# Mutating an antibody against the copper chaperone CopZ

The target was the bacterial copper chaperone CopZ: MATVTLKVEGMSCNHCKEAVEGSLKKLPGVKSAVVDLDAKTATVTYEEGAVSVDQMKKAVEDQGYDVV

The starting antibody Fv, with its heavy and light chains each numbered sequentially, was: VH: QVQLVQSGAEVKKPGSSVKVSCKASGYTSRLRLIHWVRQAPGQGLEWIGYIYTRYGDTEYNQNFKDKATITADESTNTAYMELSSLRSEDTAFYFCARVLHQAFYWGQGTTVTVSS VL: DIQLTQSPSSLSASVGDRVTMSCKSSQSLKDPFSNINGLAWYQQKPGKAPKLLIYWADNLESGVPSRFSGSGSGTDFTLTISSLQPEDIATYYCHQSNSGHTFGGGTKLEIK

The two are predicted to dock like this:
Amino acid sequence: MATVTLKVEGMSCNHCKEAVEGSLKKLPGVKSAVVDLDAKTATVTYEEGAVSVDQMKKAVEDQGYDVV
Amino acid sequence: QVQLVQSGAEVKKPGSSVKVSCKASGYTSRLRLIHWVRQAPGQGLEWIGYIYTRYGDTEYNQNFKDKATITADESTNTAYMELSSLRSEDTAFYFCARVLHQAFYWGQGTTVTVSS
Amino acid sequence: DIQLTQSPSSLSASVGDRVTMSCKSSQSLKDPFSNINGLAWYQQKPGKAPKLLIYWADNLESGVPSRFSGSGSGTDFTLTISSLQPEDIATYYCHQSNSGHTFGGGTKLEIK
């Protein structure tokens, strides 16, 4: 298991948090995804080799948010 | 909110191509994911495809894979859609859109007319 | 492919009436992880781009009059105009973004 923290701009509400967490959790190999609205982060725990960081960034962008 | 401004109306002959642009106006945030949608006169809305502007990766509706080519120029914050081998049935309004909350925020549209 | 079926295809009502229109999806639009429904409603007037009214099935877009509301979950969704105004003459489209992107065929709204 590995952990990555993405810096995400544009999330402003609990529904935004849920949407991003849900999008990330759909990716194969993601065990958990936790958004911190105050810190502007998404922390993803995942199986190495099952998913890439680029796929995680695309999942966040699909919701309309920017990964810095 | 970022406003999307598209290039002007085009009149083209069958067999030619056209390239429509879509640019963020005003004080800018970066365009990251841009969709394109077609609306034939008097018809509904049909999704064409999208581009991740940072990576250049695209996805297309199967019906448009041989018709449309979506590109982006990150240095000018502009997305493009090129339509090739134009036919009269390609006459339509073409929209770009950005996404927030799984919903589209639309450009003003570009009319493409294909006639001999 | 997720298909969206809008009904009725056209609708005529008087100013002040409560108007409802339906969008039905061939598959559930509820995200199993977030419980968010990826359904949007747009208003389109002739010669203009679609305008966002409702996102995530029931969230009113900023600047849209409060007479507009969305409801529903899963496969059945409704757009409601609580008191029809003359400027509401338009075609209304639903849009899903759960798997690819599809639009309903539209409901054309006219004033009697």

All structures and binding outcomes described here were predicted by computation, and none was measured in an experiment.

Round 1. Heavy Arg32→Asn + Leu100→Phe ranked lower than the starting design, which remained the reference, the best design so far. In CDR-H1, Arg32 had rested against target Glu61 and formed a salt bridge with target Asp66, whereas Asn offered only a hydrogen bond to Asp66. In CDR-H3, Phe kept leucine's contact with target Tyr65 but lost Gly64. Heavy Arg54 also lost its bridge to Asp66, so weaker charge pairing may have contributed.

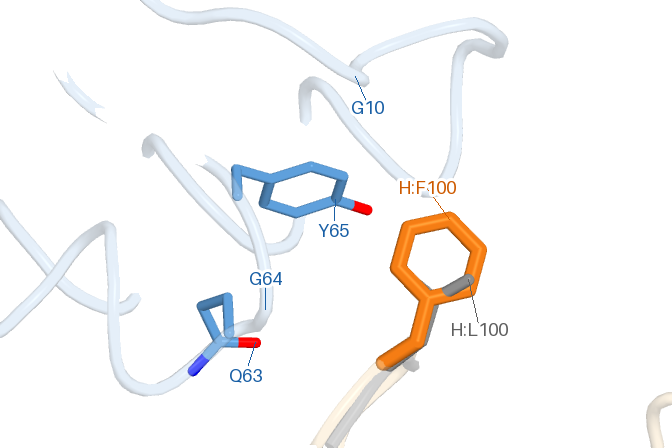
Heavy Leu100→Phe, with the old side chain in gray, the new one in orange, and target residues including Gln63, Gly64 and Tyr65 in blue. In every panel, a dashed line is a polar contact in that particular model; some don't hold up in repeat predictions, and the text doesn't count them.

Round 2. Heavy Leu33→Asn + light Asn59→Tyr ranked higher and became the reference. Both old residues had only grazed the target. Heavy Asn33 now hydrogen-bonded to the backbone of target Glu61, while light Tyr59 lay against target His15 and hydrogen-bonded to it. Nearby, heavy Tyr50 gained hydrogen bonds to target Lys58 and Asp62. An amide plausibly suited this acidic patch better than leucine, although the two mutations were not tested separately.

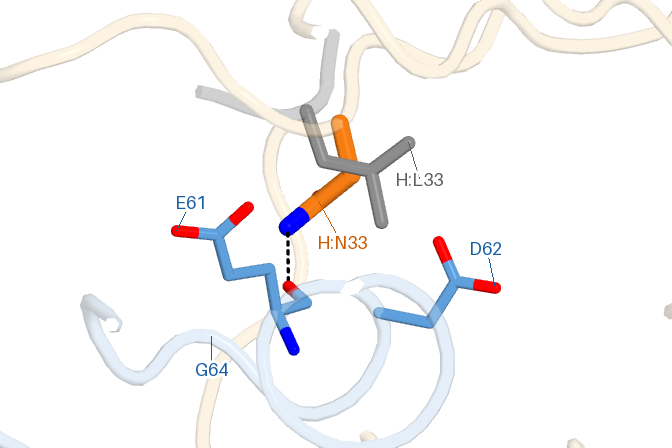
Heavy Leu33→Asn beside target Glu61, Asp62 and Gly64.

Round 3. With heavy Arg54→Glu + Val99→Arg, the design ranked lower. Arg54, in CDR-H2, had bridged to target Glu61 and hydrogen-bonded to the backbone of target Val67, despite the nearby positive charge of target Lys57. Glu reversed the arrangement, pairing with Lys57 but sitting close to the negative Glu61. Arg99 reached the backbone of target Asp62, which apparently did not compensate.

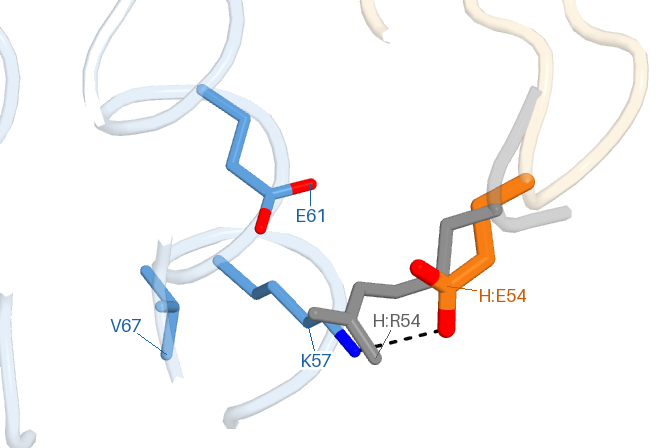
Heavy Arg54→Glu with target Lys57, Glu61 and Val67.

Round 4. Heavy Tyr50→Thr + light Tyr59→Asn ranked about level with the reference and was not kept. Thr50 gave up the hydrogen bonds to target Lys58 and Asp62, and Asn59 scarcely reached target His15. Heavy Asn33 and Tyr52 picked up contacts with Asp62, which may have cushioned those losses.

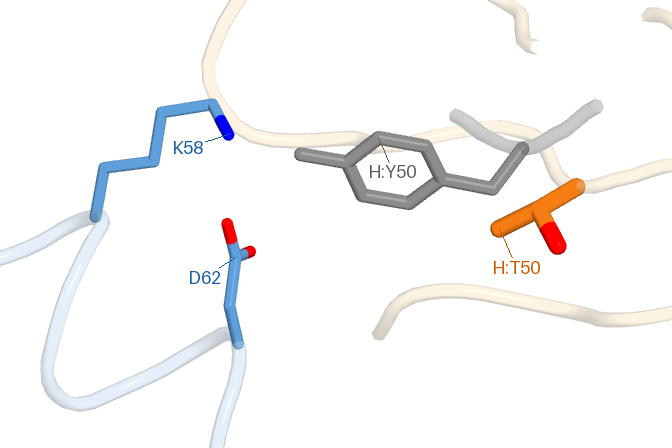
Heavy Tyr50→Thr near target Lys58 and Asp62.

Round 5. The combination of heavy Arg54→Phe + heavy Tyr55→Asn + light Tyr59→Gln ranked lower. Phe54 still leaned on target Lys57 but could not reproduce arginine's polar bonds to target Glu61 and Val67. Asn55 lost tyrosine's hold on target Asp54, and Gln59 only brushed target His15. With contacts thinning at all three positions, no single mutation could be blamed.

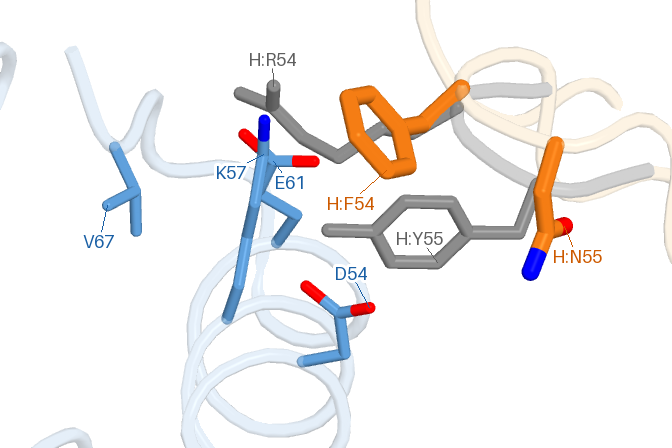
Heavy Arg54→Phe + Tyr55→Asn with target Asp54, Lys57, Glu61 and Val67.

Round 6. Heavy Asp57→Arg + Val99→Thr ranked below the reference. Heavy Asp57 had sat against target Lys58, while Arg hardly met it, perhaps because a positive side chain was a poor neighbor for lysine. Thr99, like the similarly shaped valine, stayed at the fringe of target Asp62, Gln63 and Gly64.

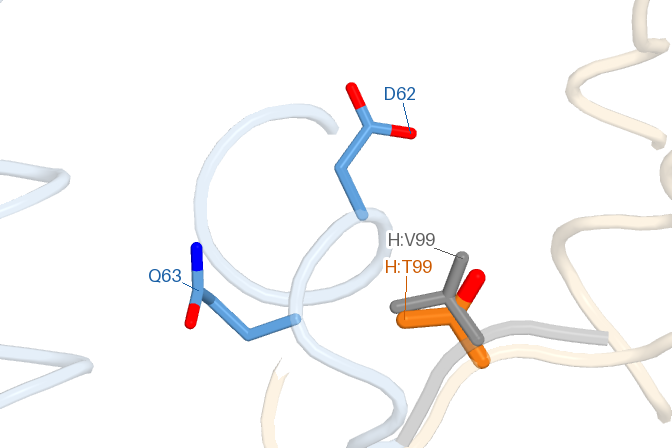
Heavy Val99→Thr next to target Asp62 and Gln63.

Round 7. Heavy Tyr52→Gly + Tyr55→Gly + Val99→Ile ranked far lower. Tyr52 had packed against and hydrogen-bonded with target Lys58 and Glu61, and Tyr55 had done the same with target Asp54. Neither glycine made a lasting contact, and Ile99 remained peripheral. Removing both rings probably stripped away much of the CDR-H2 binding surface and may also have loosened the loop.

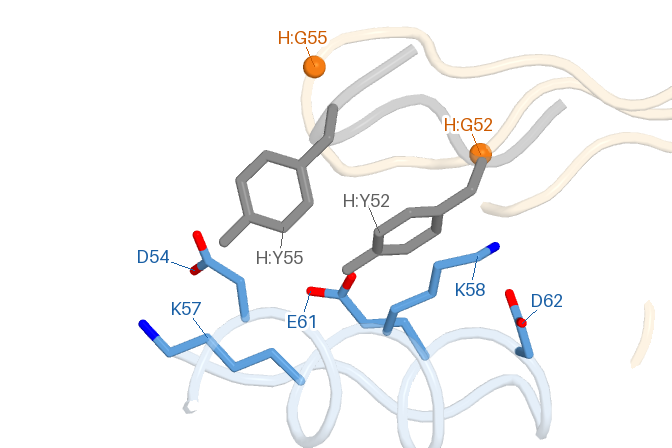
Heavy Tyr52→Gly + Tyr55→Gly facing target Asp54, Lys57, Lys58, Glu61 and Asp62.

Round 8. On its own, light Ile36→Leu ranked higher, and it was carried forward. This CDR-L1 residue kept its contacts with target His15 and Ala19 and let go of Glu18, while light Trp56 gained contact with Ala19. Leucine is the same size as isoleucine but branches farther from the backbone, so the gain likely came from a better fit against this target helix.

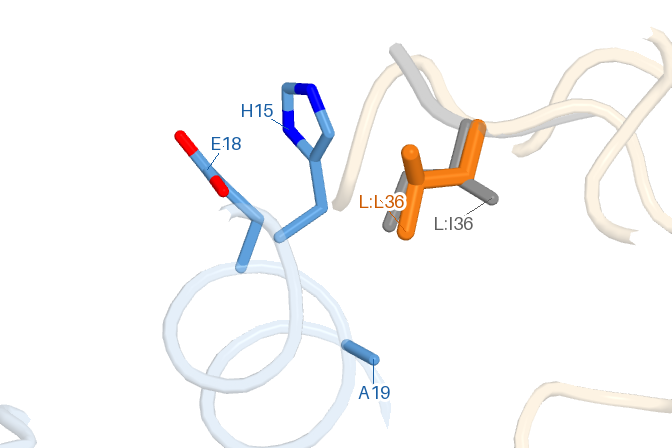
Light Ile36→Leu alongside target His15, Glu18 and Ala19.

Round 9. Heavy Tyr52→Phe ranked lower than the new reference. The ring still lay against target Lys58 and Glu61, but without the hydroxyl it lost the hydrogen bonds to Glu61 and the Lys58 backbone. Because nothing else was mutated, this was good evidence that the hydroxyl mattered to the predicted binding.

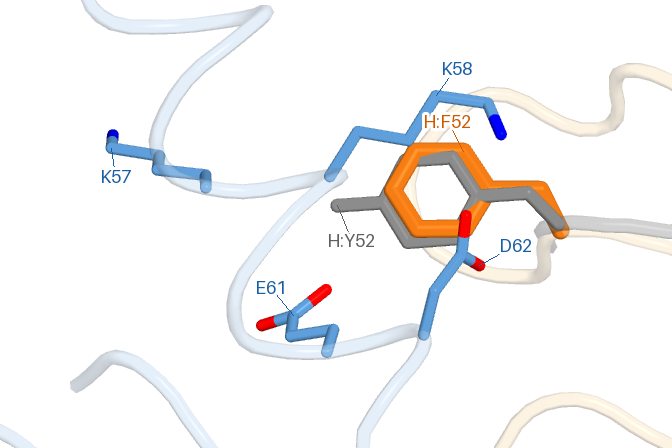
Heavy Tyr52→Phe among target Lys57, Lys58, Glu61 and Asp62.

Round 10. Heavy Tyr55→Arg + heavy Val99→Pro + light Tyr59→Gln ranked higher, and all three entered the reference. Arg55 replaced tyrosine's hydrogen bond and packing at target Asp54 with a salt bridge. Pro99 only skimmed target Asp62, Gln63 and Gly64, and Gln59 touched target His15 without a hydrogen bond. The new charge pair was a plausible source of the gain, though proline might also have helped by stiffening CDR-H3.

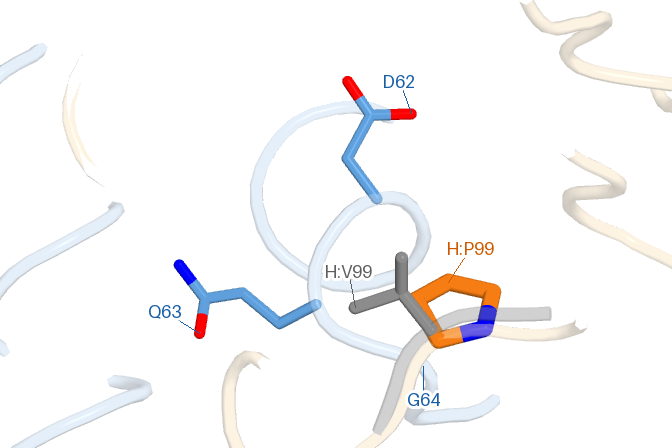
Heavy Val99→Pro beside target Asp62, Gln63 and Gly64.

Round 11. After heavy Tyr52→Arg, the design ranked lower. Arg stayed against target Lys58 but lost tyrosine's packing and hydrogen bond with target Glu61, and heavy Arg32 lost Glu61 too. New salt bridges from heavy Arg30 and Arg54 to target Asp66 evidently did not make up the difference. A nearby acid was no guarantee that an added arginine would pair with it.

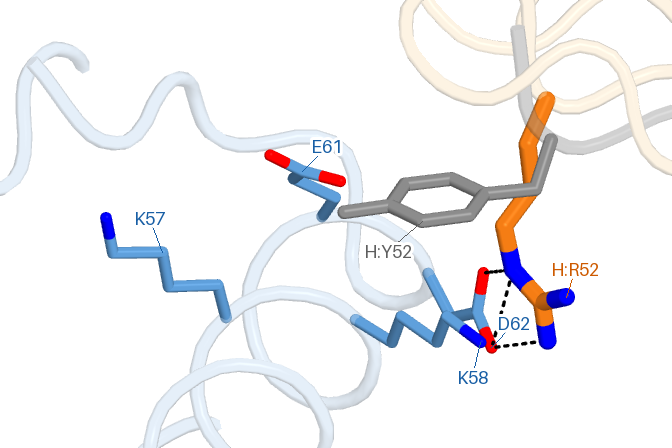
Heavy Tyr52→Arg with target Lys57, Lys58, Glu61 and Asp62.

Round 12. Heavy Tyr52→Gln + Pro99→Ser ranked lower. Gln52 made only glancing contact with target Glu61 and Asp62, Ser99 was marginal at target Gly64, and heavy Arg32 again parted from Glu61. Glutamine can form hydrogen bonds, but it may have lacked the rigid ring needed to hold a polar group in place.

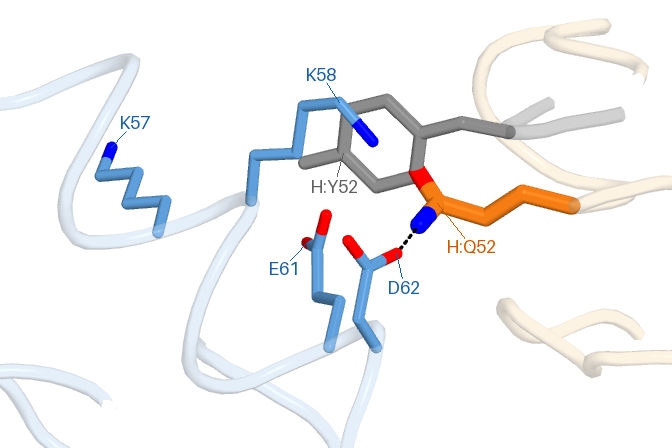
Heavy Tyr52→Gln near target Lys57, Lys58, Glu61 and Asp62.

Round 13. Heavy Arg32→Tyr + His101→Ile ranked far below the reference. Tyr32 touched target Glu61 and Asp66 but could not form arginine's salt bridges to them. Ile101 made a backbone-to-backbone hydrogen bond with target Gln63 but lost histidine's contact with target Cys13, from which light Trp56 also withdrew. Either the lost charge pairing or the uncovering of Cys13 could have driven the drop.

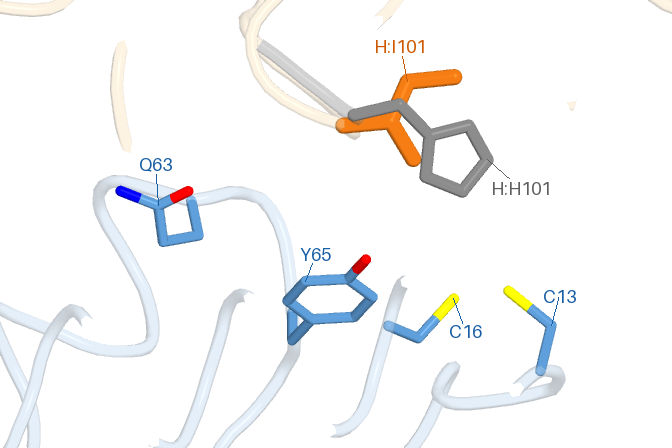
Heavy His101→Ile with target Cys13, Cys16, Gln63 and Tyr65.

Round 14. The pair heavy Tyr52→Asp + Leu100→Ile ranked lower. Asp52 formed a salt bridge with target Lys58, but it gave up the ring's contacts and placed a negative charge near target Asp62, which heavy Tyr50 no longer held. Ile100 hardly reached target Gly64 and Tyr65, where leucine had nestled. Repulsion and poorer packing may both have counted.

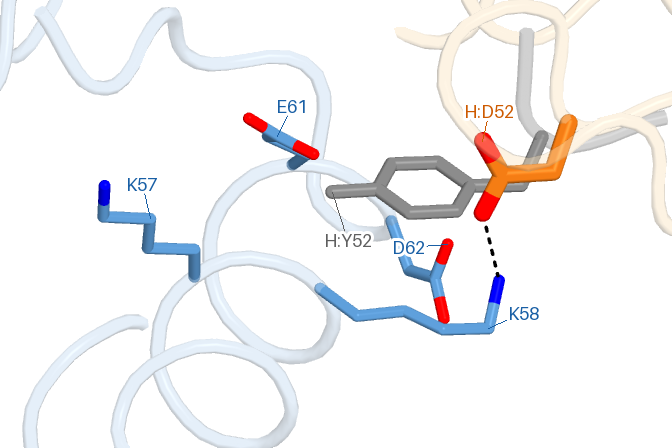
Heavy Tyr52→Asp facing target Lys57, Lys58, Glu61 and Asp62.

Round 15. Heavy Tyr52→Arg + Arg55→His + Arg98→Trp ranked lower. This time Arg52 bridged to target Asp62, though it crowded the like-charged target Lys58. His55 reduced the salt bridge with target Asp54 to a hydrogen bond, and Trp98 lost arginine's bond to the backbone of target Gly64. Together, these costs seemed to outweigh the new pairing.

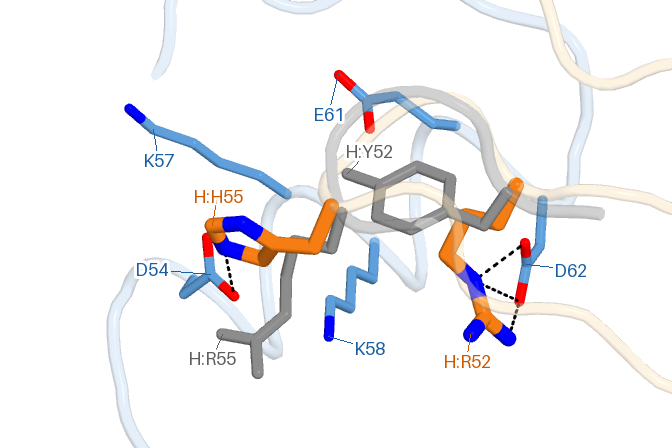
Heavy Tyr52→Arg + Arg55→His with target Asp54, Lys57, Lys58, Glu61 and Asp62.

Round 16. Heavy Tyr52→Phe, now made on the reference from round 10, ranked far lower. As before, the ring stayed against target Lys58 and Glu61 while the hydrogen bond to Glu61 vanished. Here heavy Arg32 also lost its packing and salt bridge with Glu61, and heavy Tyr50 its packing against target Asp62. The hydroxyl may have been organizing its neighbors, which would account for a larger penalty than in round 9.

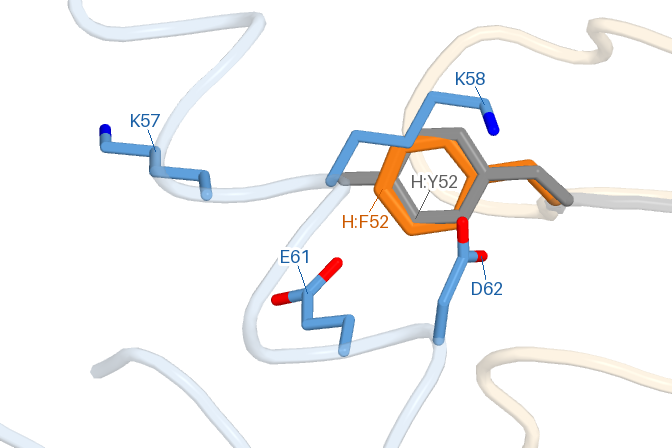
Heavy Tyr52→Phe beside target Lys57, Lys58, Glu61 and Asp62.

Round 17. With heavy Pro99→Lys + light Ser34→Lys, the design ranked lower. Lys99 hydrogen-bonded to the backbone of target Asp62. Lys34 kept serine's contact with target Glu18 and added Ala19, but formed no salt bridge. These local gains did not explain the result, although the departure of heavy His101 and light Trp56 from target Cys13 might have played a part.

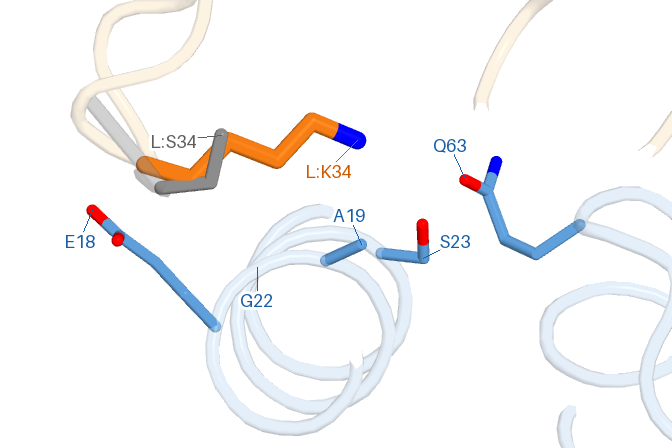
Light Ser34→Lys with target Glu18, Ala19, Gly22, Ser23 and Gln63.

Round 18. Heavy Tyr50→Glu ranked lower. Tyrosine's hydrogen bonds to target Lys58 and Asp62 gave way to a carboxylate close to Asp62. Heavy Asn33 lost its bond to that residue, and heavy Arg32 lost target Glu61. Since Thr50 had been tolerated in round 4, albeit with another mutation and an earlier reference, repulsion seemed a likelier cause than the missing ring alone.

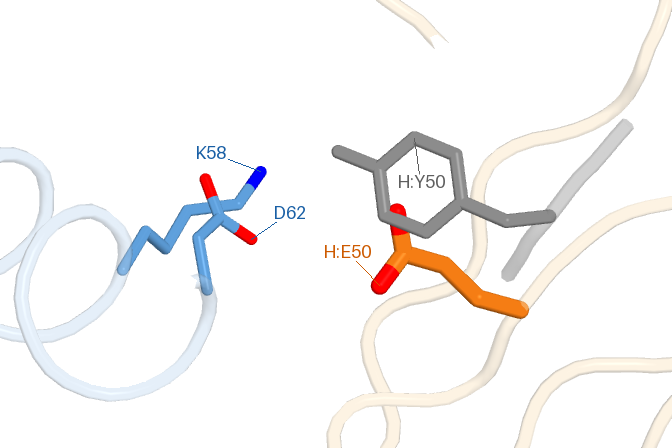
Heavy Tyr50→Glu next to target Lys58 and Asp62.

The best design overall came from round 10 and ranked far higher than the start, with a confidently predicted interface. It carried heavy Leu33→Asn + Tyr55→Arg + Val99→Pro and light Ile36→Leu + Asn59→Gln.

Its sequence was: VH: QVQLVQSGAEVKKPGSSVKVSCKASGYTSRLRNIHWVRQAPGQGLEWIGYIYTRRGDTEYNQNFKDKATITADESTNTAYMELSSLRSEDTAFYFCARPLHQAFYWGQGTTVTVSS VL: DIQLTQSPSSLSASVGDRVTMSCKSSQSLKDPFSNLNGLAWYQQKPGKAPKLLIYWADQLESGVPSRFSGSGSGTDFTLTISSLQPEDIATYYCHQSNSGHTFGGGTKLEIK

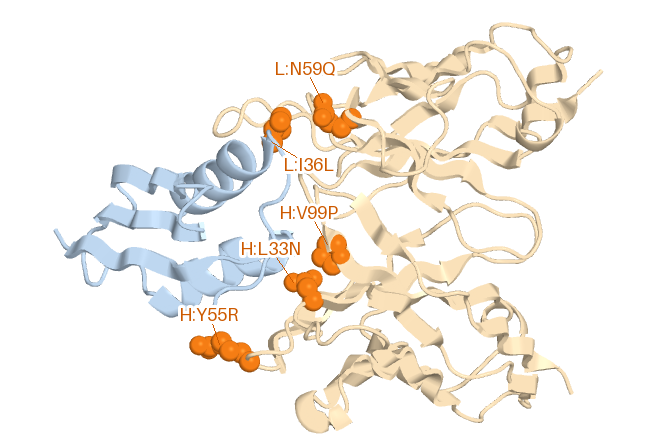
The whole final complex, with the target in pale blue, the binder in pale orange, and side chains that differ from the start as orange spheres.

The predictions favored a heavy chain that met CopZ's acidic residues with well-placed positive and polar side chains. Heavy Arg32 paired with target Glu61 and Asp66, heavy Arg54 with target Glu61, and heavy Arg55 with target Asp54, while heavy Asn33 and Tyr50 hydrogen-bonded to target Asp62. The clearest preference was for tyrosine at heavy 52, with its ring against target Lys58 and Glu61 and its hydroxyl bonded to Glu61. Every design that replaced it ranked lower, even with phenylalanine.

Elsewhere, the favored contacts were mostly a matter of shape. Leucine was preferred to isoleucine at light 36, where it joined light Trp56 against target His15 and Ala19. Heavy Leu100 covered target Gly64 and Tyr65, heavy Arg98 bonded to the Gly64 backbone, and heavy His101 met target Cys13, though these three were only mutated alongside other positions. Light Asp31 and Phe33 held target Lys26 and were never varied.

The predictions argued against stripping the CDR-H2 side chains down to glycine, putting an acid at heavy 50 or 52 beside target Asp62, and putting arginine at heavy 52 or 57 beside target Lys58. Designs that gave up heavy Arg32 or Arg54 also ranked lower. On a surface where acids and lysines sat side by side, a new salt bridge was often not enough, and the favored design gained its charge pairing while keeping heavy Tyr52 and those arginines in place.